# Tuning a nanobody against a Streptomyces DUF2690 domain-containing protein

Target: MEPTATVCAQDATTAYTGRGYGVLVELRYSARCHAAWARMSGTSPGDRIMLTVQYDEENSQEYRQQTGKTAHTPMAHVDSLTGVQACAIVEGRGTVCATTQATSATTRP

Starting nanobody (residues are numbered sequentially along each chain): QVQLVESGGGSVQAGGSLRLSCAASGSKYRLNLMGWFRQAPGKEREGVAALITRFGDTYYANSVKGRFTVSLDNAKNTVYLQMNSLKPEDTALYYCAATNGLSDEPLSPSSYKYWGQGTQVTVSA

Co-folded model of the target and the binder:
């Protein structure tokens, strides 16, 4: 399910971030919805965003950016972020993974 | 439980070619990142090539770019390393490695959870 089509995006926080190649990757989490998704920004069409649920491959999500400068995966239902990973595959450059724990001061609207 | 079995190693003269295979079995979850590593006597294990199995993106050490090609046969859960224009400095024990997630350091040994036993490649002058 698309995170922007639900209330889950309204209460979501960024749990982890990663930066490289001018790209920002975020692991987004809604405790209310028990849902996670990956978001990337500073990207271009052709770049891919992936949410890997390592213990539940069928629950992993992916998306290839078609337009604009941002994209995100569909939501995955998860009860915790253990074994959950967000990565962007920046075409022609490399991979950026969200490995830096975000602080509450940097993630509050 | 996850087993990686390498094959295809051997001896070849400089300028020759070899193709290594790594058959993966026993994984309950998708192995999203697979790679090849090598270790020469007295040296640290180093990354050679890696592949993202879902998308097919590849990574190569600078020393092998243009000579080596990593590929995947999804139907057989088998990753290959085609090694062309081999040099004596390519002599090493070659390992297959895999892990469930992706990594921003796909040529680092620390990115990989599962390892094969290795297959020897020897390139004579």
């Amino acid at each position: 399910m698309e995170p922007t089509a639900t209330v889950c995006a309204q209460d979501a926080t960024t749990a982890y971030t990663g930066r490289g190649y001018g790209v920002l990757v975020e692991l987004r989490y809604s405790a209310r919805c028990h849902a996670a998704w990956a978001r990337m920004s500073g990207t271009s069409p052709g770049d891919r965003i992936m949410l890997t649920v390592q213990y539940d491959e069928e629950n992993s999500q992916e998306y290839r950016q078609q337009t604009g400068k941002t994209a995100h995966t569909p939501m995955a239902h998860v009860d915790s972020l253990t074994g959950v990973q967000a990565c962007a595959i920046v075409e022609g450059r490399g991979t950026v993974c969200a490995t830096t724990q975000a602080t509450s001061a940097t993630t509050r609207p | 439980q996850v087993q990686l079995v390498e094959s295809g190693g051997g001896s070849v003269q400089a300028g020759g070619s070899l193709r290594l295979s790594c058959a993966a079995s026993g994984s309950k979850y998708r192995l999203n990142l697979m790679g090849w590593f090598r270790q020469a006597p007295g040296k640290e294990r180093e990354g050679v090539a890696a592949l993202i199995t879902r998308f097919g993106d590849t990574y190569y050490a600078n020393s092998v770019k243009g000579r080596f090609t990593v590929s995947l046969d999804n139907a057989k859960n088998t990753v290959y390393l085609q090694m062309n224009s081999l040099k004596p400095e390519d002599t090493a024990l070659y390992y297959c490695a895999a892990t469930n997630g992706l990594s921003d350091e796909p040529l680092s040994p620390s990115s990989y959870k599962y390892w094969g036993q290795g297959t020897q490649v020897t390139v004579s002058a």

All structures and binding outcomes here are computed predictions, not measurements.

## Isoleucine in place of Phe55

The nanobody's Phe55, in CDR2, rests against the target's Arg48, Met50, Glu62 and Ile89. Can isoleucine do the same job?

Prediction: The swap destabilizes the complex, and the mutant has no reliable pose. Isoleucine is hydrophobic too, but its branched shape probably covers this patch less well than a flat ring.

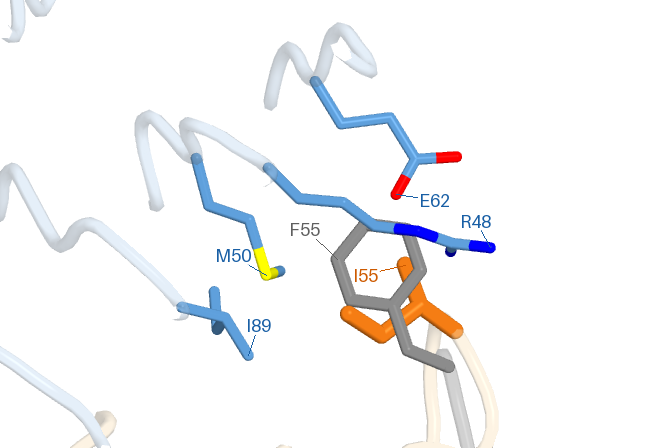
Isoleucine (new, orange) in place of Phe55 (old, gray), with the target's Arg48, Met50, Glu62 and Ile89 (blue). Dashes in these pictures mark polar contacts in a single prediction; the text goes by what most predictions agree on, which may be fewer bonds.

## Tyrosine in place of Phe55

Tyrosine keeps the ring that meets those same target residues and adds a hydroxyl. Is it welcome?

Prediction: The complex is destabilized, with its arrangement uncertain. The hydroxyl may lack room or a hydrogen-bond partner. The starting design remains the incumbent, the best so far.

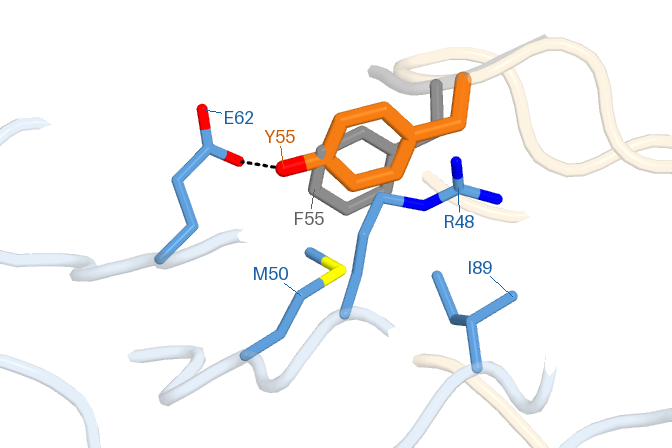
Tyrosine in place of Phe55, beside the target's Arg48, Met50, Glu62 and Ile89.

## Lysine in place of Leu102

In CDR3, Leu102 nestles against the target's Met50, Cys87 and Ile89, while its backbone hydrogen-bonds to Gln85. How does lysine fare here?

Prediction: Lysine strongly destabilizes the complex, and no trustworthy pose emerges. Burying a charge among these nonpolar side chains is likely costly.

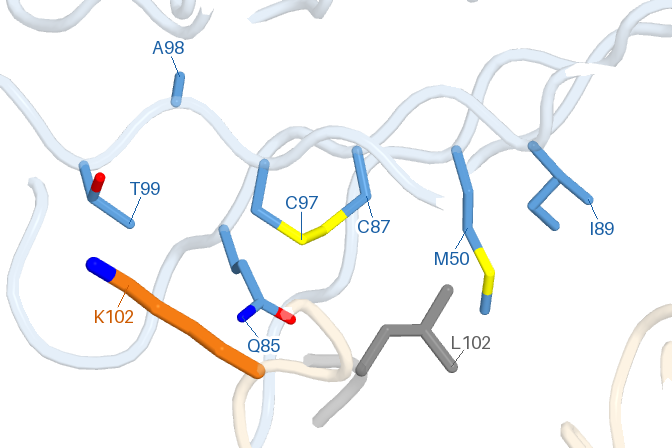
Lysine in place of Leu102, overlaid on the earlier pose, near the target's Met50, Gln85, Cys87 and Ile89.

## Lysine in place of Arg30

Arg30, in CDR1, leans on the target's Glu57. Does it matter which positive residue sits there?

Prediction: Stability is essentially unchanged, and the incumbent stays. Lys30 makes the same contact, suggesting that arginine's guanidinium group adds nothing special.

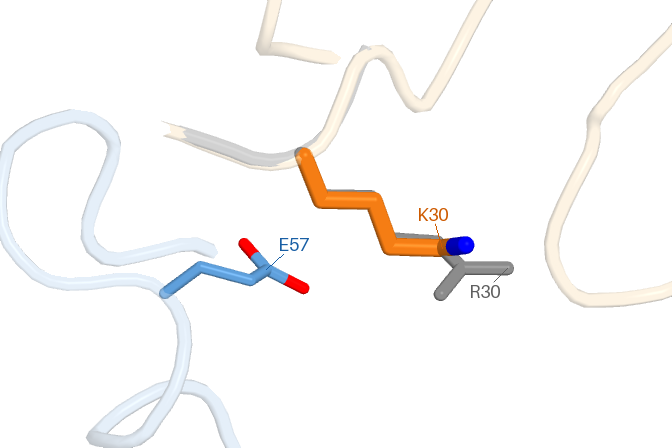
Lysine in place of Arg30, next to the target's Glu57.

## Leucine in place of Asn32, serine in place of Leu102

Asn32, in CDR1, only grazes the target's Met50, Thr52 and Glu57, while Leu102 sits on the Met50, Cys87 and Ile89 patch. What happens when one position gains a leucine and the other loses one?

Prediction: The pair greatly destabilizes the complex, leaving no dependable pose. Serine is plausibly too small and polar for the patch, though the two swaps cannot be judged separately.

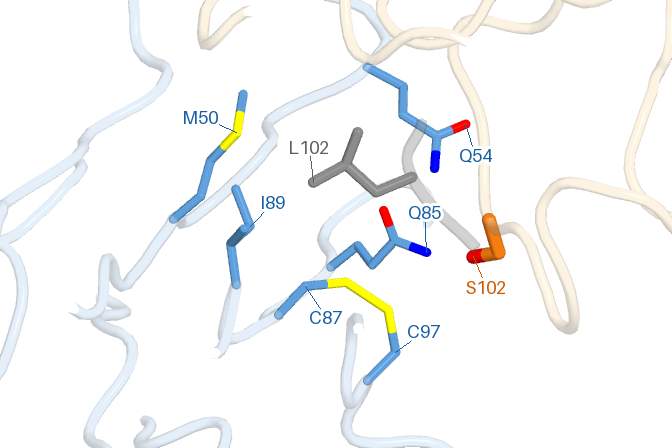
Serine in place of Leu102, overlaid on the earlier pose, near the target's Met50, Gln85, Cys87 and Ile89.

## Leucine in place of Thr99

Thr99, in CDR3, makes no lasting contact with the target. Can a leucine there make a difference?

Prediction: It strongly stabilizes the complex, and this mutant becomes the incumbent. Leu99 has no persistent target contact either, so the contacts do not explain the gain. It may help support the loop's binding shape.

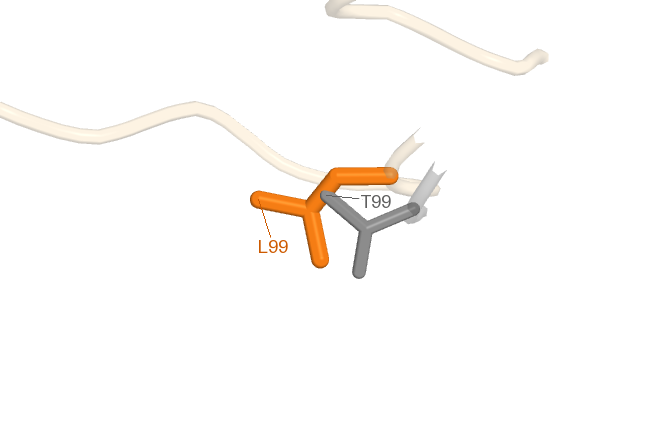
Leucine in place of Thr99, with no target residue close enough to draw.

## Asparagine in place of Phe55

In the new incumbent, Phe55 lies against the target's Arg48, Glu62 and Ile89. Could a polar amide suit those charged neighbors?

Prediction: The complex is sharply destabilized, and the mutant cannot be placed with confidence. Asparagine can hydrogen-bond, but it probably offers too little nonpolar surface to replace the ring.

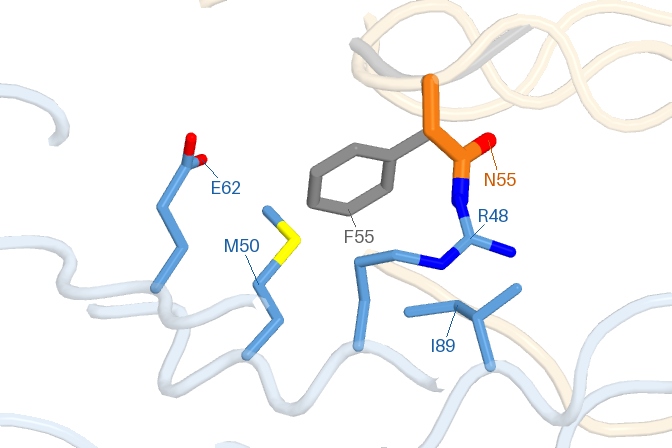
Asparagine in place of Phe55, overlaid on the earlier pose, with the target's Arg48, Met50, Glu62 and Ile89.

## Serine in place of Arg54, lysine in place of Ser103

Arg54, in CDR2, forms salt bridges with the target's Glu57 and Glu62, also packing against the latter. Ser103, in CDR3, brushes the target's Thr95 and Cys97. Can the positive charge move between loops?

Prediction: These swaps heavily destabilize the complex, and the pose is unresolved. Losing the salt bridges is a likely cause, but Lys103 could also contribute.

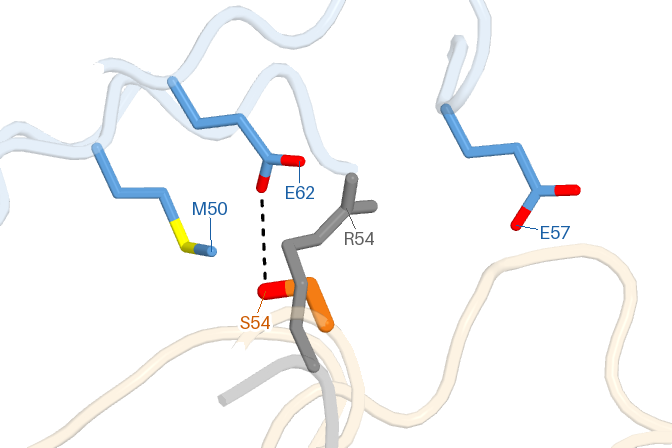
Serine in place of Arg54, with the target's Met50, Glu57 and Glu62.

## Tyrosine in place of Ile52

Ile52, in CDR2, touches the target's Ile89. What does a larger, aromatic side chain do?

Prediction: It destabilizes the complex by a wide margin. Tyr52 keeps the Ile89 contact and both packs against and hydrogen-bonds to the target's Thr95, while the nanobody's Asn100 gains a backbone hydrogen bond to Gln54. However, the nanobody's Tyr29 leaves the target's Gln54 and Tyr55, and Arg54 stops packing against Glu62. The bulky ring seems to shift the nanobody, costing more than the new bonds repay.

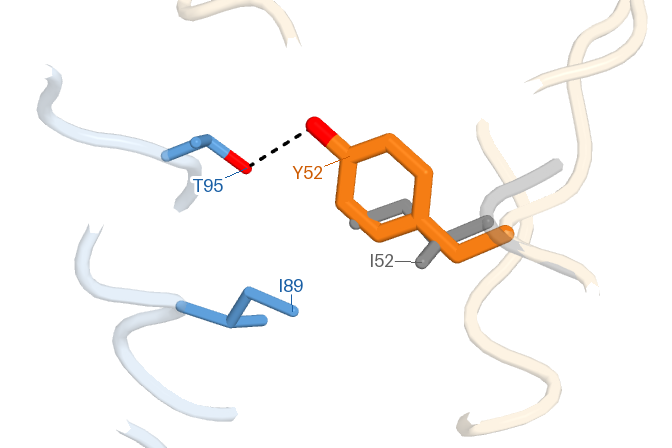
Tyrosine in place of Ile52, with the target's Ile89 and Thr95.

## Histidine in place of Asn32, leucine in place of Gly101

Asn32 skims the target's Met50, Thr52 and Glu57, and CDR3's Gly101 scarcely reaches the target's Thr52, Gln54 and Gln85. Is there room to enlarge both?

Prediction: Together they stabilize the complex, and both join Leu99 in the incumbent. His32 packs against the target's Thr52 and Glu57 and hydrogen-bonds to Glu57, while Leu101 settles onto Thr52, Gln54 and Gln85. The target's Met50 now meets the nanobody's Phe55 instead of Leu102. The larger side chains probably fill underused space, though neither can be credited alone.

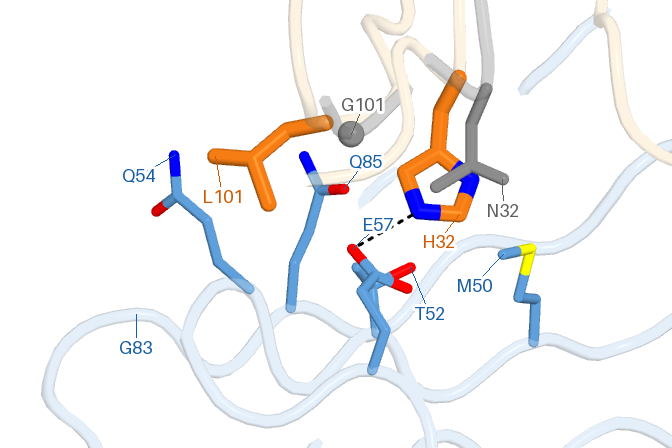
Histidine in place of Asn32 and leucine in place of Gly101, with the target's Thr52, Gln54, Glu57 and Gln85.

## Lysine in place of Phe55

Phe55 now spans the target's Arg48, Met50, Glu62 and Ile89. Would a positive charge near that glutamate pay off?

Prediction: The mutant is strongly destabilized as a complex. Lys55 does form a salt bridge with Glu62, but abandons the other partners. The nanobody's Leu102 regains the target's Met50, and Tyr59 slips off the target's Gly94. The ion pair apparently cannot replace the ring's broad packing.

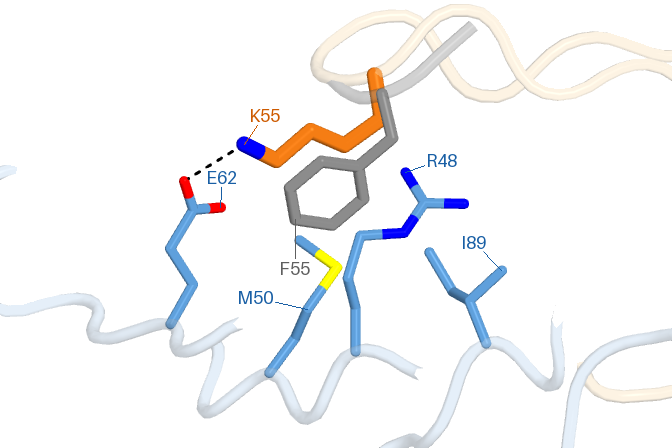
Lysine in place of Phe55, with the target's Arg48, Met50, Glu62 and Ile89.

## Aspartate in place of Tyr59

Tyr59, in CDR2, rests on the target's Gly94 and hydrogen-bonds to Thr95. How does a short, acidic replacement compare?

Prediction: Aspartate stabilizes the complex and is carried into the incumbent. Asp59 holds no steady contact with the target, while the nanobody's Tyr29 picks up the target's Glu57. Removing the ring may let the nanobody settle differently, but the contacts give no clear explanation.

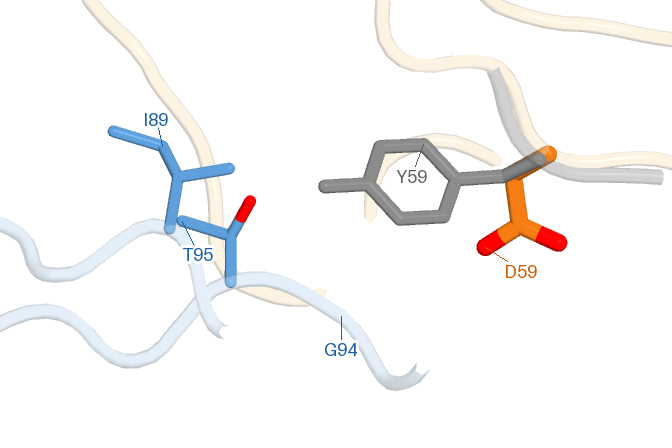
Aspartate in place of Tyr59, with the target's Ile89, Gly94 and Thr95.

## Tyrosine in place of Asp57

The nanobody's Asp57, in CDR2, forms a salt bridge with the target's Arg48 and touches Ile89. Is a ring a fair trade for the charge?

Prediction: The swap greatly destabilizes the complex. Tyr57 still meets Ile89, but the salt bridge is gone. The nanobody's Tyr29 moves from the target's Glu57 to Gln54, His32 stops packing against Glu57, and Leu102 loses Ile89. Although Arg54 gains a salt bridge to Glu57, the lost pairing with Arg48 probably matters more.

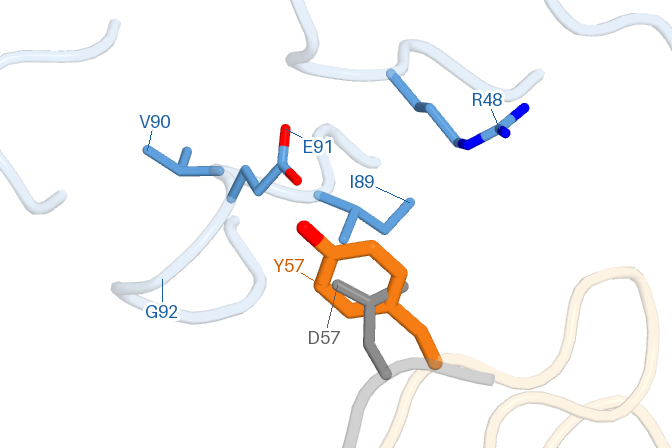
Tyrosine in place of Asp57, with the target's Arg48, Ile89 and Glu91.

## Arginine in place of Leu102, leucine in place of Asp104

Leu102 lies on the target's Cys87 and Ile89, its backbone bonded to Gln85. CDR3's Asp104 only flanks the target's Thr95, Val96, Cys97 and Thr99. Can the loop carry its leucine further along?

Prediction: A large destabilization of the complex follows, with no convincing pose. Arginine probably suits the nonpolar patch as poorly as lysine does, though Leu104's share is unknown.

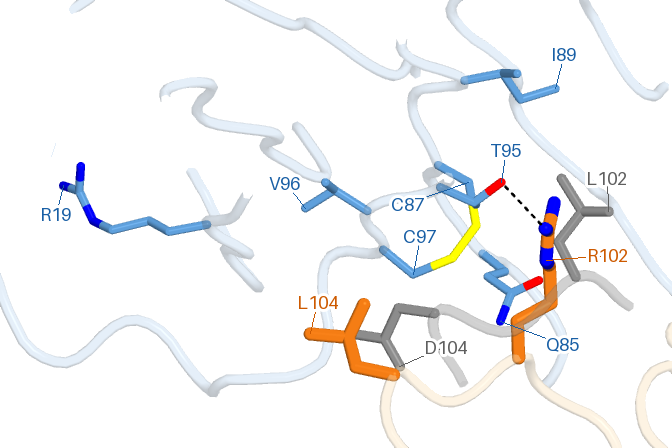
Arginine in place of Leu102 and leucine in place of Asp104, with the target's Gln85, Cys87, Ile89, Thr95, Val96 and Cys97.

## Leucine in place of Phe55

Leucine is nonpolar and branches further out than isoleucine. Can it cover Phe55's partners, the target's Arg48, Met50, Glu62 and Ile89?

Prediction: Leucine destabilizes the complex. It reaches Met50 and Ile89 but misses Arg48 and Glu62. The nanobody's Arg54 gains Met50 and a salt bridge to Glu57, and Tyr29 gains Gln54. Meanwhile Tyr29 and His32 stop packing against Glu57, and Ile52 loses Ile89. Spanning the whole patch seems to require phenylalanine's ring.

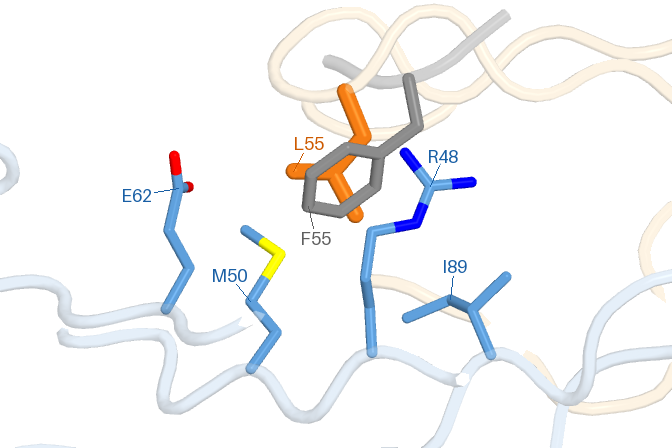
Leucine in place of Phe55, with the target's Arg48, Met50, Glu62 and Ile89.

## Arginine in place of Leu102, glycine in place of Ser103

Leu102 contacts the target's Gln85, Cys87 and Ile89, while Ser103 lightly touches Thr95 and Cys97. Could a flexible glycine next door accommodate arginine?

Prediction: The complex is severely destabilized, and its geometry is uncertain. Glycine's own effect is not isolated, but the result again suggests that position 102 needs hydrophobic bulk without a charge.

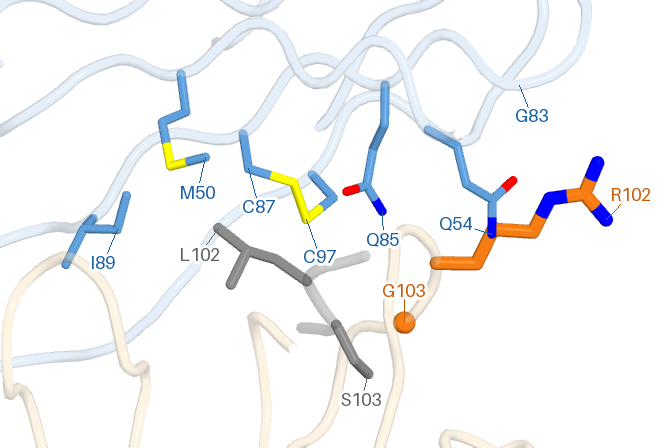
Arginine in place of Leu102 and glycine in place of Ser103, overlaid on the earlier pose, near the target's Gln85, Cys87, Ile89 and Cys97.

## Tyrosine in place of Arg30

Arg30 still leans on the target's Glu57. What if a neutral ring takes its place?

Prediction: Stability barely moves, so the incumbent stands. Tyr30 keeps the Glu57 contact, although the neighboring Tyr29 loses its own. With arginine, lysine and tyrosine faring alike, charge seems unimportant here.

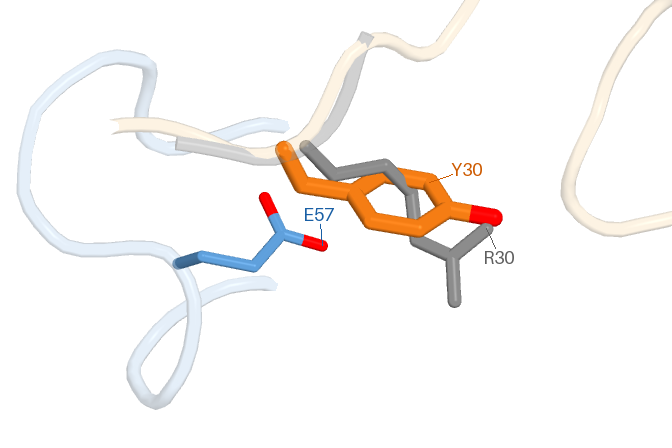
Tyrosine in place of Arg30, next to the target's Glu57.

## What this target wants

The best design carries His32, Asp59, Leu99 and Leu101. It has a confidently modeled interface and is predicted to form a far more stable complex than the starting nanobody.

Final nanobody: QVQLVESGGGSVQAGGSLRLSCAASGSKYRLHLMGWFRQAPGKEREGVAALITRFGDTDYANSVKGRFTVSLDNAKNTVYLQMNSLKPEDTALYYCAALNLLSDEPLSPSSYKYWGQGTQVTVSA

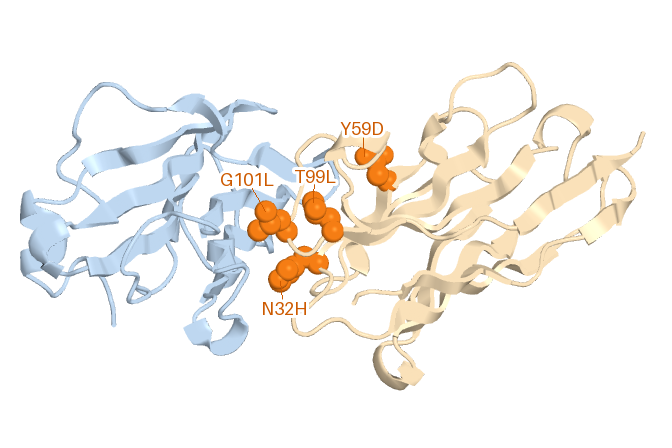
The final complex, with the target in pale blue, the nanobody in pale orange and the changed side chains as orange spheres.

The predictions favor a nonpolar center: the nanobody's Phe55 across the target's Arg48, Met50, Glu62 and Ile89, Leu102 on Cys87 and Ile89, and a compact Ile52 also on Ile89. Around it they favor complementary charges, with the nanobody's Asp57 paired to the target's Arg48 and Arg54 to Glu62.

They also favor His32 and Leu101 together, filling space around the target's Thr52, Gln54, Glu57 and Gln85. Leu99 and Asp59 are preferred despite making no steady target contact, and position 30 tolerates either a positive side chain or tyrosine.

The changes to avoid, by these predictions, are replacing Phe55 even with close relatives, making position 102 polar or charged, putting a bulky ring at 52, and giving up the salt bridges to the target's Arg48 and Glu62. A new hydrogen bond or ion pair is not expected to help when it costs the packing around it.